The target is a bacterial YCII-related domain-containing protein.

Target sequence: MSTVYIVILTYIKPLEEIDAAIPAHVEWLKKGYSEGIFLASGRRIPRNGGVILAKCESFASLEERLREDPFQVLKLATAEIIPFEPSMKTELLDSVF

Starting antibody Fv (heavy chain H: and light chain L:, each numbered sequentially): VH: QVQLQESGPGLVKPSETLSLTCTVSGFSISGHAWHWVRQAPGKGLEWLGVIVGKNGTLYNTPFTSRLTISVDTSKNQFSLKLSSVTAADTAVYYCARSQHSALLHWGQGTLVTVSS VL: EIVLTQSPDFQSVTPKEKVTITCRASQSDSGKLHWYQQKPDQSPKLLIKHISTLESGIPSRFSGSGSGTDFTLTINSLEAEDAATYYCQQNGKTHDTFGQGTKLEIK

Modelled complex:
Amino acid sequence: MSTVYIVILTYIKPLEEIDAAIPAHVEWLKKGYSEGIFLASGRRIPRNGGVILAKCESFASLEERLREDPFQVLKLATAEIIPFEPSMKTELLDSVF
Amino acid sequence: QVQLQESGPGLVKPSETLSLTCTVSGFSISGHAWHWVRQAPGKGLEWLGVIVGKNGTLYNTPFTSRLTISVDTSKNQFSLKLSSVTAADTAVYYCARSQHSALLHWGQGTLVTVSS
Amino acid sequence: EIVLTQSPDFQSVTPKEKVTITCRASQSDSGKLHWYQQKPDQSPKLLIKHISTLESGIPSRFSGSGSGTDFTLTINSLEAEDAATYYCQQNGKTHDTFGQGTKLEIK
Repeated sequence: MSTVYIVILTYIKPLEEIDAAIPAHVEWLKKGYSEGIFLASGRRIPRNGGVILAKCESFASLEERLREDPFQVLKLATAEIIPFEPSMKTELLDSVF
Repeated sequence: QVQLQESGPGLVKPSETLSLTCTVSGFSISGHAWHWVRQAPGKGLEWLGVIVGKNGTLYNTPFTSRLTISVDTSKNQFSLKLSSVTAADTAVYYCARSQHSALLHWGQGTLVTVSS
Repeated sequence: EIVLTQSPDFQSVTPKEKVTITCRASQSDSGKLHWYQQKPDQSPKLLIKHISTLESGIPSRFSGSGSGTDFTLTINSLEAEDAATYYCQQNGKTHDTFGQGTKLEIK
């Protein structure tokens, strides 16, 4: 049984500062995808942050990964990690988690 | 082996711009966070700022109007410019790389003296 | 801004003694306090990250502890080579800050 994580990012700086860091943030995301940790991510609606769906071996290892996020390094966003155990899902997600 | 080396003029006149470069070897500058820290003679460490990627910067509050940190990926370097310097800016300047928010790799430091 | 106040500013110590250095933050922040050692004419060196995690290659006589606003670096059996200035650092909400330093000298 695997724990799945929802990471909620909330911007705390003006959007122009966020935009300046987006290229670095995306490179950080790509590393998480290539390592199989990140499953999906996107902007919140309205644009006040982002969401990341992750499958990670522990809460602590995900926290360590988030410390490398340019949005965290630059104090541009707060991050909330919500762990959950999927008890109901569509069959399409059986190969994912 | 990661090495960081500061370089630049050791003497700067008051009101001019202090300019330093940190040359990084053993690591690509991309994908990491790069810091400047200074230490006035006989004093403690003072964090100046950080750059991530090409344009993501964060500066210590007293320096927000005077400090610019930039990256040159083709030379694997990042740089500091501090404008309108006074004698209070005389210090050893260190470049550093952070990992998981801690400053893990440090340059040797370079003394910059602000004097007429 | 988070102000870090170290105590003591200076301590003259005897080899093999247990030494304790404190760092007090002006407000609480989550688990981002680090300790550095700086010997004369050298760059700072990371000793302990995230309050209590010893950096690779650092002797086990060094340890860190604390929570909330109060943090401690301990050297359990001081050696002569530990004569240095020690700094705490916190990754605050707006920017990073260092404590003012604690200088240890050997008697």

All structures and effects on binding described here are computed, not measured.

Trial 1 applies L:K32R/E55A to the starting design, the initial baseline, and is expected to leave affinity about unchanged. L:Lys32 in CDR-L1 has no stable partner, whereas arginine lies against target Arg67, with its charge near those of target Arg67 and Lys75. Added packing and repulsion may cancel. Position L:55 makes no lasting contact in either form, and the baseline stays.

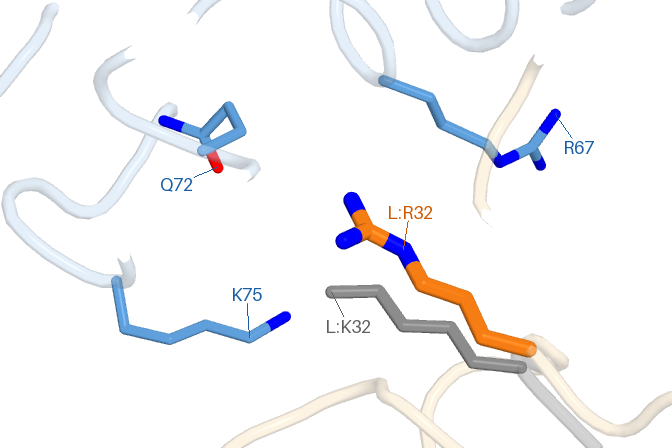
L:K32R near target Arg67, Gln72 and Lys75, with the old side chain gray, the new one orange and target residues blue. Only one of the repeated predictions is pictured each time, with dashes for its possible hydrogen bonds; the discussion ignores those that don't recur across predictions.

In trial 2, H:L58Y/L:G92E ranks far lower than the baseline. H:Leu58 in CDR-H2 originally rests against target Leu74 and Lys75, and L:Gly92 in CDR-L3 forms a backbone hydrogen bond to that lysine. The variant cannot be placed reliably, so its contacts are unknown. Larger side chains may crowd this spot, but neither swap can be singled out.

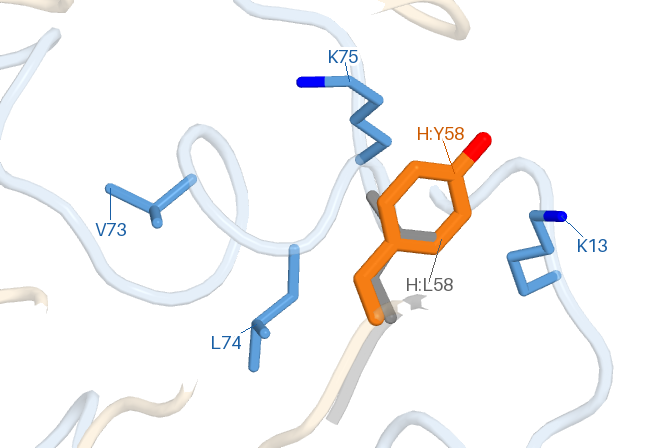
H:L58Y with target Lys13, Val73, Leu74 and Lys75.

Trial 3, H:V52D/N55T, is expected to reduce affinity sharply. In the baseline's CDR-H2, H:Val52 covers target Pro70, Val73 and Leu74, while H:Asn55 meets target Ala20. No dependable complex emerges for the variant. Burying a carboxylate against a nonpolar patch is a plausible cost, although the threonine may contribute.

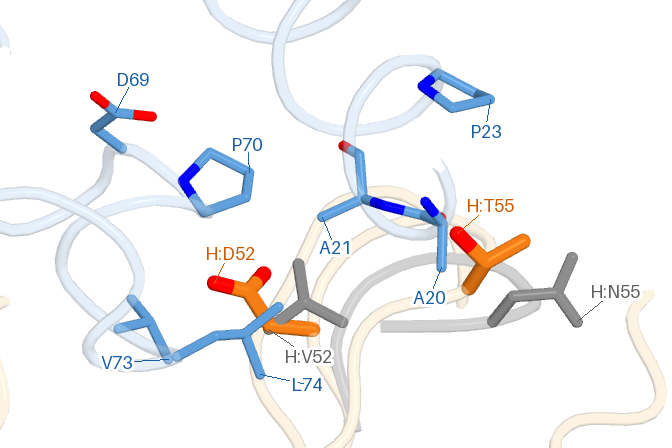
H:V52D/N55T superimposed on the baseline pose, near target Ala20, Pro70, Val73 and Leu74.

With H:V50I/T57L, trial 4 ranks much lower. Before the swaps, H:Val50 sits against target Val73 and H:Thr57 grazes target Leu74; afterward, the binding geometry is uncertain. Both swaps add hydrophobic bulk to CDR-H2, which may have little spare room against this helix.

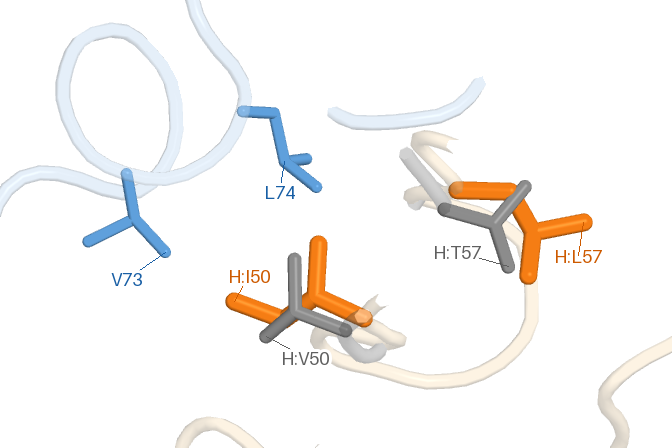
H:V50I/T57L beside target Val73 and Leu74.

Trial 5 introduces H:L58H/L:D96W, and a large drop in affinity is predicted. The pair replaces the leucine lying on target Leu74 and Lys75 and the CDR-L3 aspartate that forms a salt bridge with target Lys75. The new contacts cannot be assigned, but giving up an aliphatic surface and a complementary charge together could explain the loss.

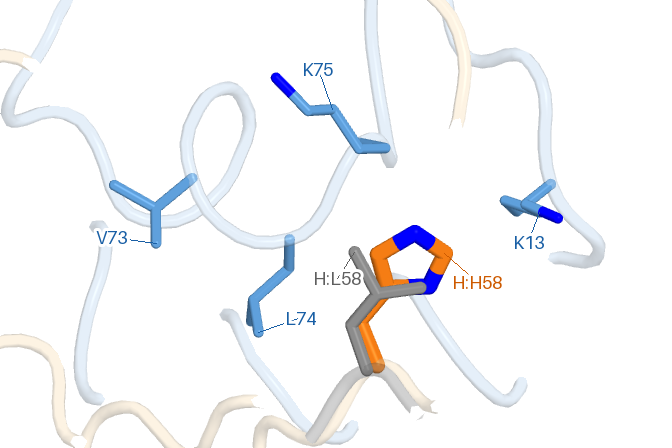
H:L58H among target Lys13, Val73, Leu74 and Lys75.

H:G53L/N55M, in trial 6, ranks far below the baseline. H:Gly53 originally skims target Ala24, and H:Asn55 contacts target Ala20. The variant has no trustworthy orientation on the target. These small alanines may let CDR-H2 approach too closely to accommodate long side chains, or the loop may need its glycine.

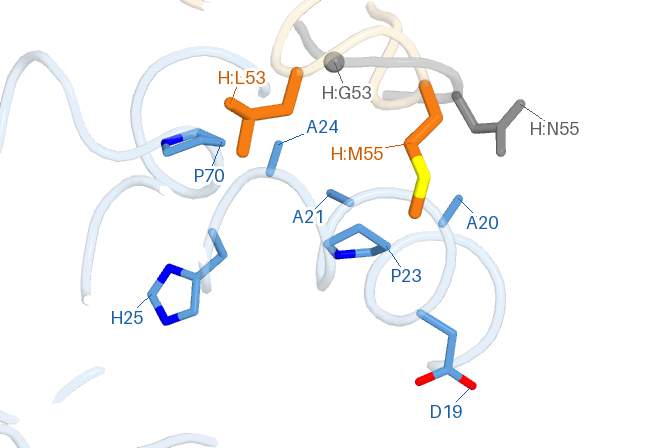
H:G53L/N55M overlaid on the baseline pose, near target Ala20, Pro23, Ala24 and Pro70.

Trial 7 combines H:G56Y/L:K93R and is expected to reduce affinity greatly. The original contacts are slight: H:Gly56 with target Ala20 and Leu74, and L:Lys93 with target Lys75. No reliable arrangement is found after the swaps. An aromatic ring in place of glycine could obstruct or reshape CDR-H2, though its effect is not separated from the arginine's.

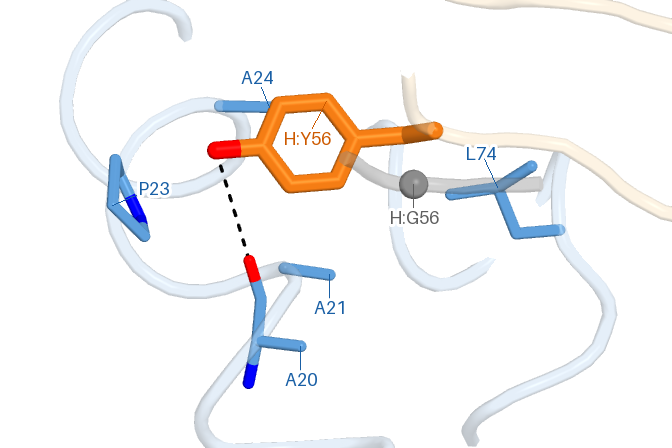
H:G56Y near target Ala20, Ala24 and Leu74.

In trial 8, H:H100E/L:D96E ranks about level with the baseline and is not kept. H:His100 in CDR-H3 lies against target Glu64 and Glu68 and hydrogen-bonds to both. Glutamate keeps the backbone bond to target Glu68 and gains a salt bridge to target Arg67, but sits against the like-charged target Glu64. Meanwhile, L:Glu96 loses the salt bridge to target Lys75, and L:Asn91 picks up a hydrogen bond to that lysine. Gains and losses appear to balance.

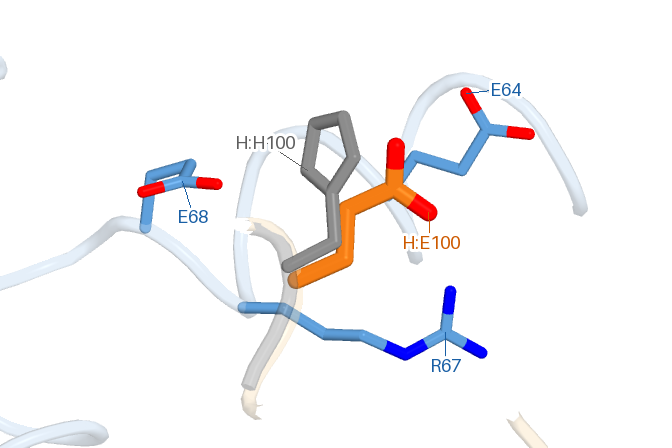
H:H100E with target Glu64, Arg67 and Glu68.

Trial 9 tests H:V52Y/L:H50N, which ranks lower. Tyrosine retains the valine's contacts with target Pro70, Val73 and Leu74 and also reaches target Ala24. In CDR-L2, L:Asn50 hydrogen-bonds to target Arg67, where histidine supplied packing. However, H:Val50 loses its packing against target Val73, as does H:Asn55 against target Ala20, suggesting that the large ring displaces its neighbors.

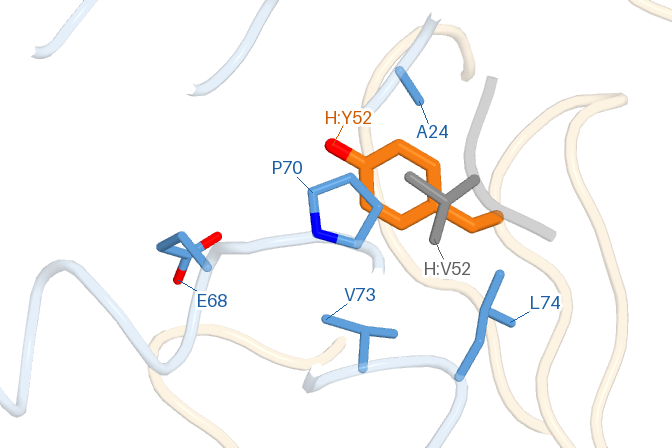
H:V52Y amid target Ala24, Pro70, Val73 and Leu74.

For H:N55D/L:T94S, trial 10, predicted affinity is essentially the same. Aspartate touches target Ala20 more lightly than asparagine does, and position L:94 only brushes target Lys75 as either threonine or serine. These modest changes in shape seem to be tolerated. The starting design remains the baseline.

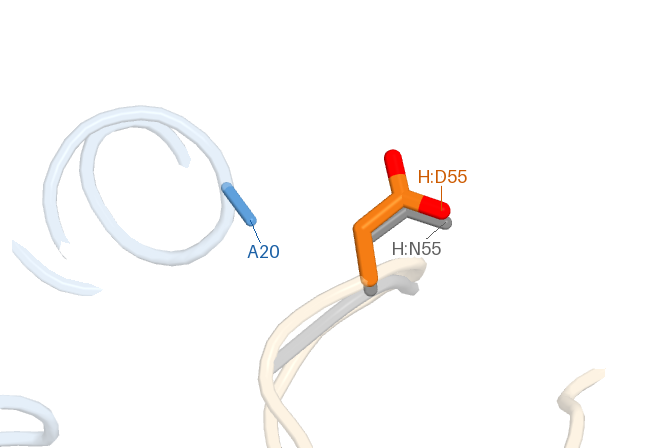
H:N55D next to target Ala20.

Trial 11, L:G31N/K93P, is expected to enhance affinity and becomes the baseline. The contacts do not explain the gain: position L:31 has no persistent partner before or after, and L:93 stays in marginal contact with target Lys75. Proline might stiffen CDR-L3 beside the hydrogen-bonding L:Gly92, but either swap could be responsible.

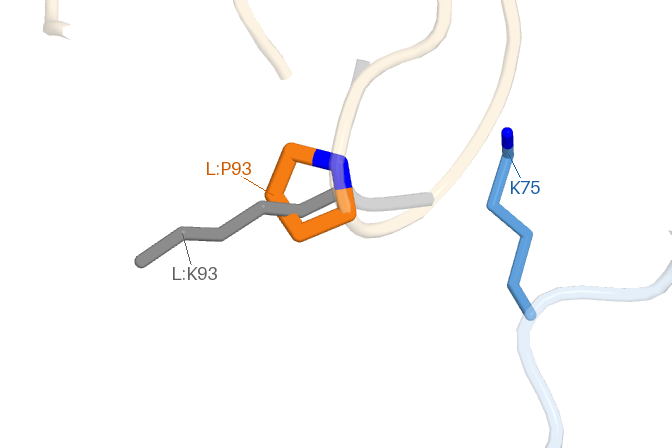
L:K93P near target Lys75.

Adding L:H50E/G92A in trial 12 gives a design that ranks lower, and the pair is dropped. L:Glu50 trades the histidine's packing against target Arg67 for a salt bridge, L:Ala92 preserves the backbone bond to target Lys75, and H:His100 gains a hydrogen bond to target Glu64. These favorable-looking contacts leave the result unexplained. Desolvating the glutamate or straining the loop at the former glycine may outweigh them.

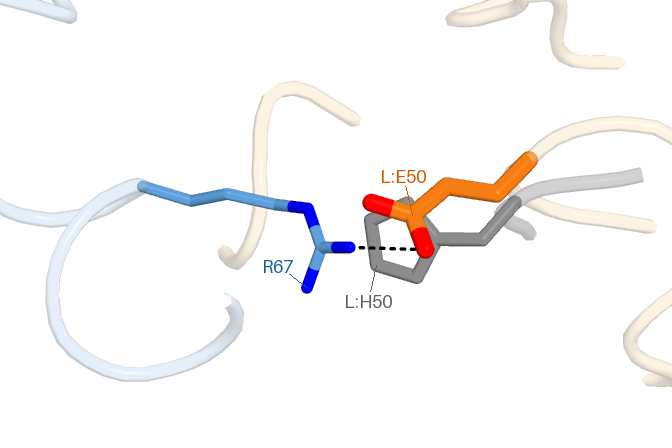
L:H50E beside target Arg67.

In trial 13, H:H100G/S101G ranks higher and is carried forward. H:Gly100 gives up the histidine's side-chain contacts with target Glu64, Arg67 and Glu68, yet keeps the backbone hydrogen bond to Glu68. Position H:101 loses its faint contact with target Arg67, and H:Val50 loosens from target Val73. Contacts alone do not account for the improvement. The glycines may let CDR-H3 make its backbone bond with less strain or less burial of charged groups.

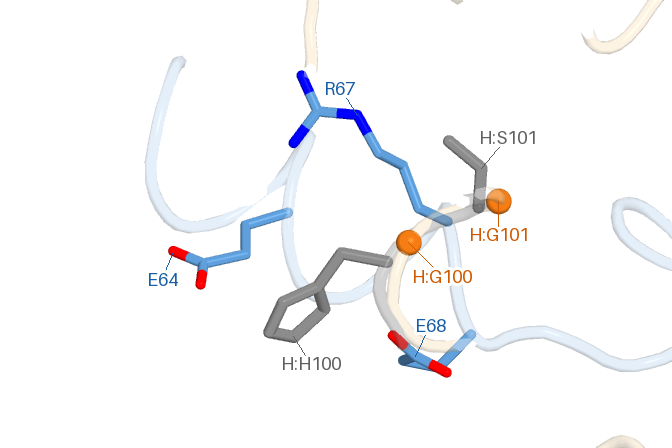
H:H100G/S101G with target Glu64, Arg67 and Glu68.

Trial 14 makes the swaps H:V50I/S98D, which are expected to reduce affinity and are not retained. H:Ile50 packs against target Val73, which the valine now only grazes, but H:Val52 loses its own contact there. H:Asp98 puts a negative charge near target Glu68, where serine made a light, neutral contact. Repulsion and competition for target Val73 are both plausible causes. H:V50I also features in trial 4, but is never tested alone.

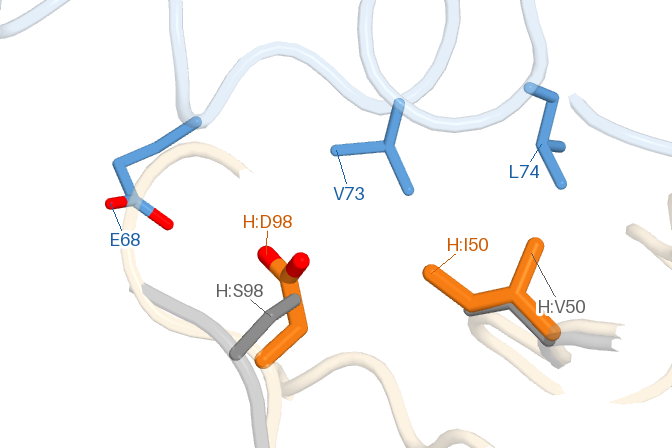
H:V50I/S98D near target Glu68, Val73 and Leu74.

With L:I51T/H95V, trial 15 ranks higher and becomes the baseline. Position L:51 in CDR-L2 has no lasting target contact with either residue, and L:95 in CDR-L3 remains at the fringe of target Lys75. The contacts offer no explanation, so an indirect effect on loop shape is only a possibility.

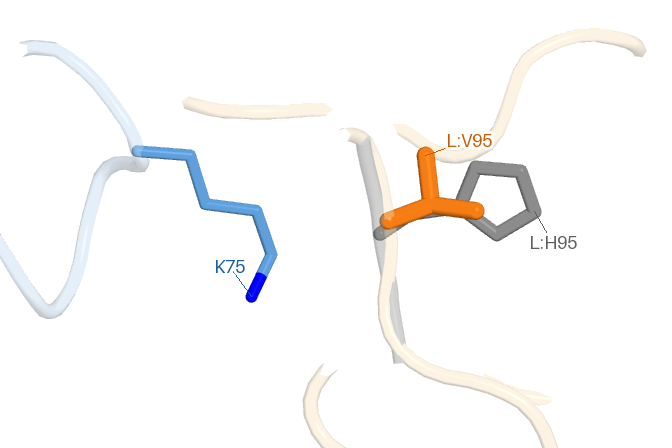
L:H95V beside target Lys75.

The best design is that of trial 15, which carries H:H100G/S101G and L:G31N/I51T/K93P/H95V. It ranks far higher than the starting design, and its interface is predicted with confidence.

Final sequences: VH: QVQLQESGPGLVKPSETLSLTCTVSGFSISGHAWHWVRQAPGKGLEWLGVIVGKNGTLYNTPFTSRLTISVDTSKNQFSLKLSSVTAADTAVYYCARSQGGALLHWGQGTLVTVSS VL: EIVLTQSPDFQSVTPKEKVTITCRASQSDSNKLHWYQQKPDQSPKLLIKHTSTLESGIPSRFSGSGSGTDFTLTINSLEAEDAATYYCQQNGPTVDTFGQGTKLEIK

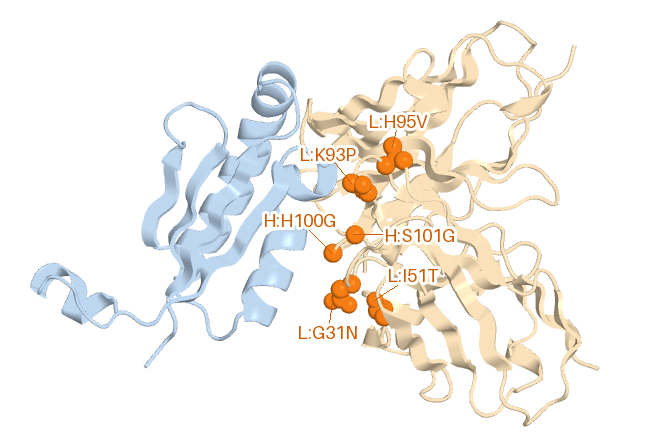
The whole final complex, with the target pale blue, the binder pale orange and side chains that differ from the start as orange spheres.

The predictions favor a binder that covers target Pro70, Val73 and Leu74 with medium-sized aliphatic side chains, H:Val52 and H:Leu58, and places a compact polar residue at H:55 beside target Ala20. Target Lys75 is held by a backbone hydrogen bond from L:Gly92 and a salt bridge from L:Asp96, although one level-ranking variant does without that bridge. L:His50 packs against target Arg67, and glycine at H:100 suffices for the backbone bond to target Glu68.

The predicted gains all come from paired swaps that add no new contact: glycines in CDR-H3, and proline or valine in CDR-L3 together with a small polar residue elsewhere in the light chain. Bearing in mind that every swap is tested with a partner, the predictions argue against extra bulk in CDR-H2, charge on the nonpolar patch, an acidic residue at H:98 near target Glu68, and replacing H:Gly53, H:Gly56 or L:Gly92.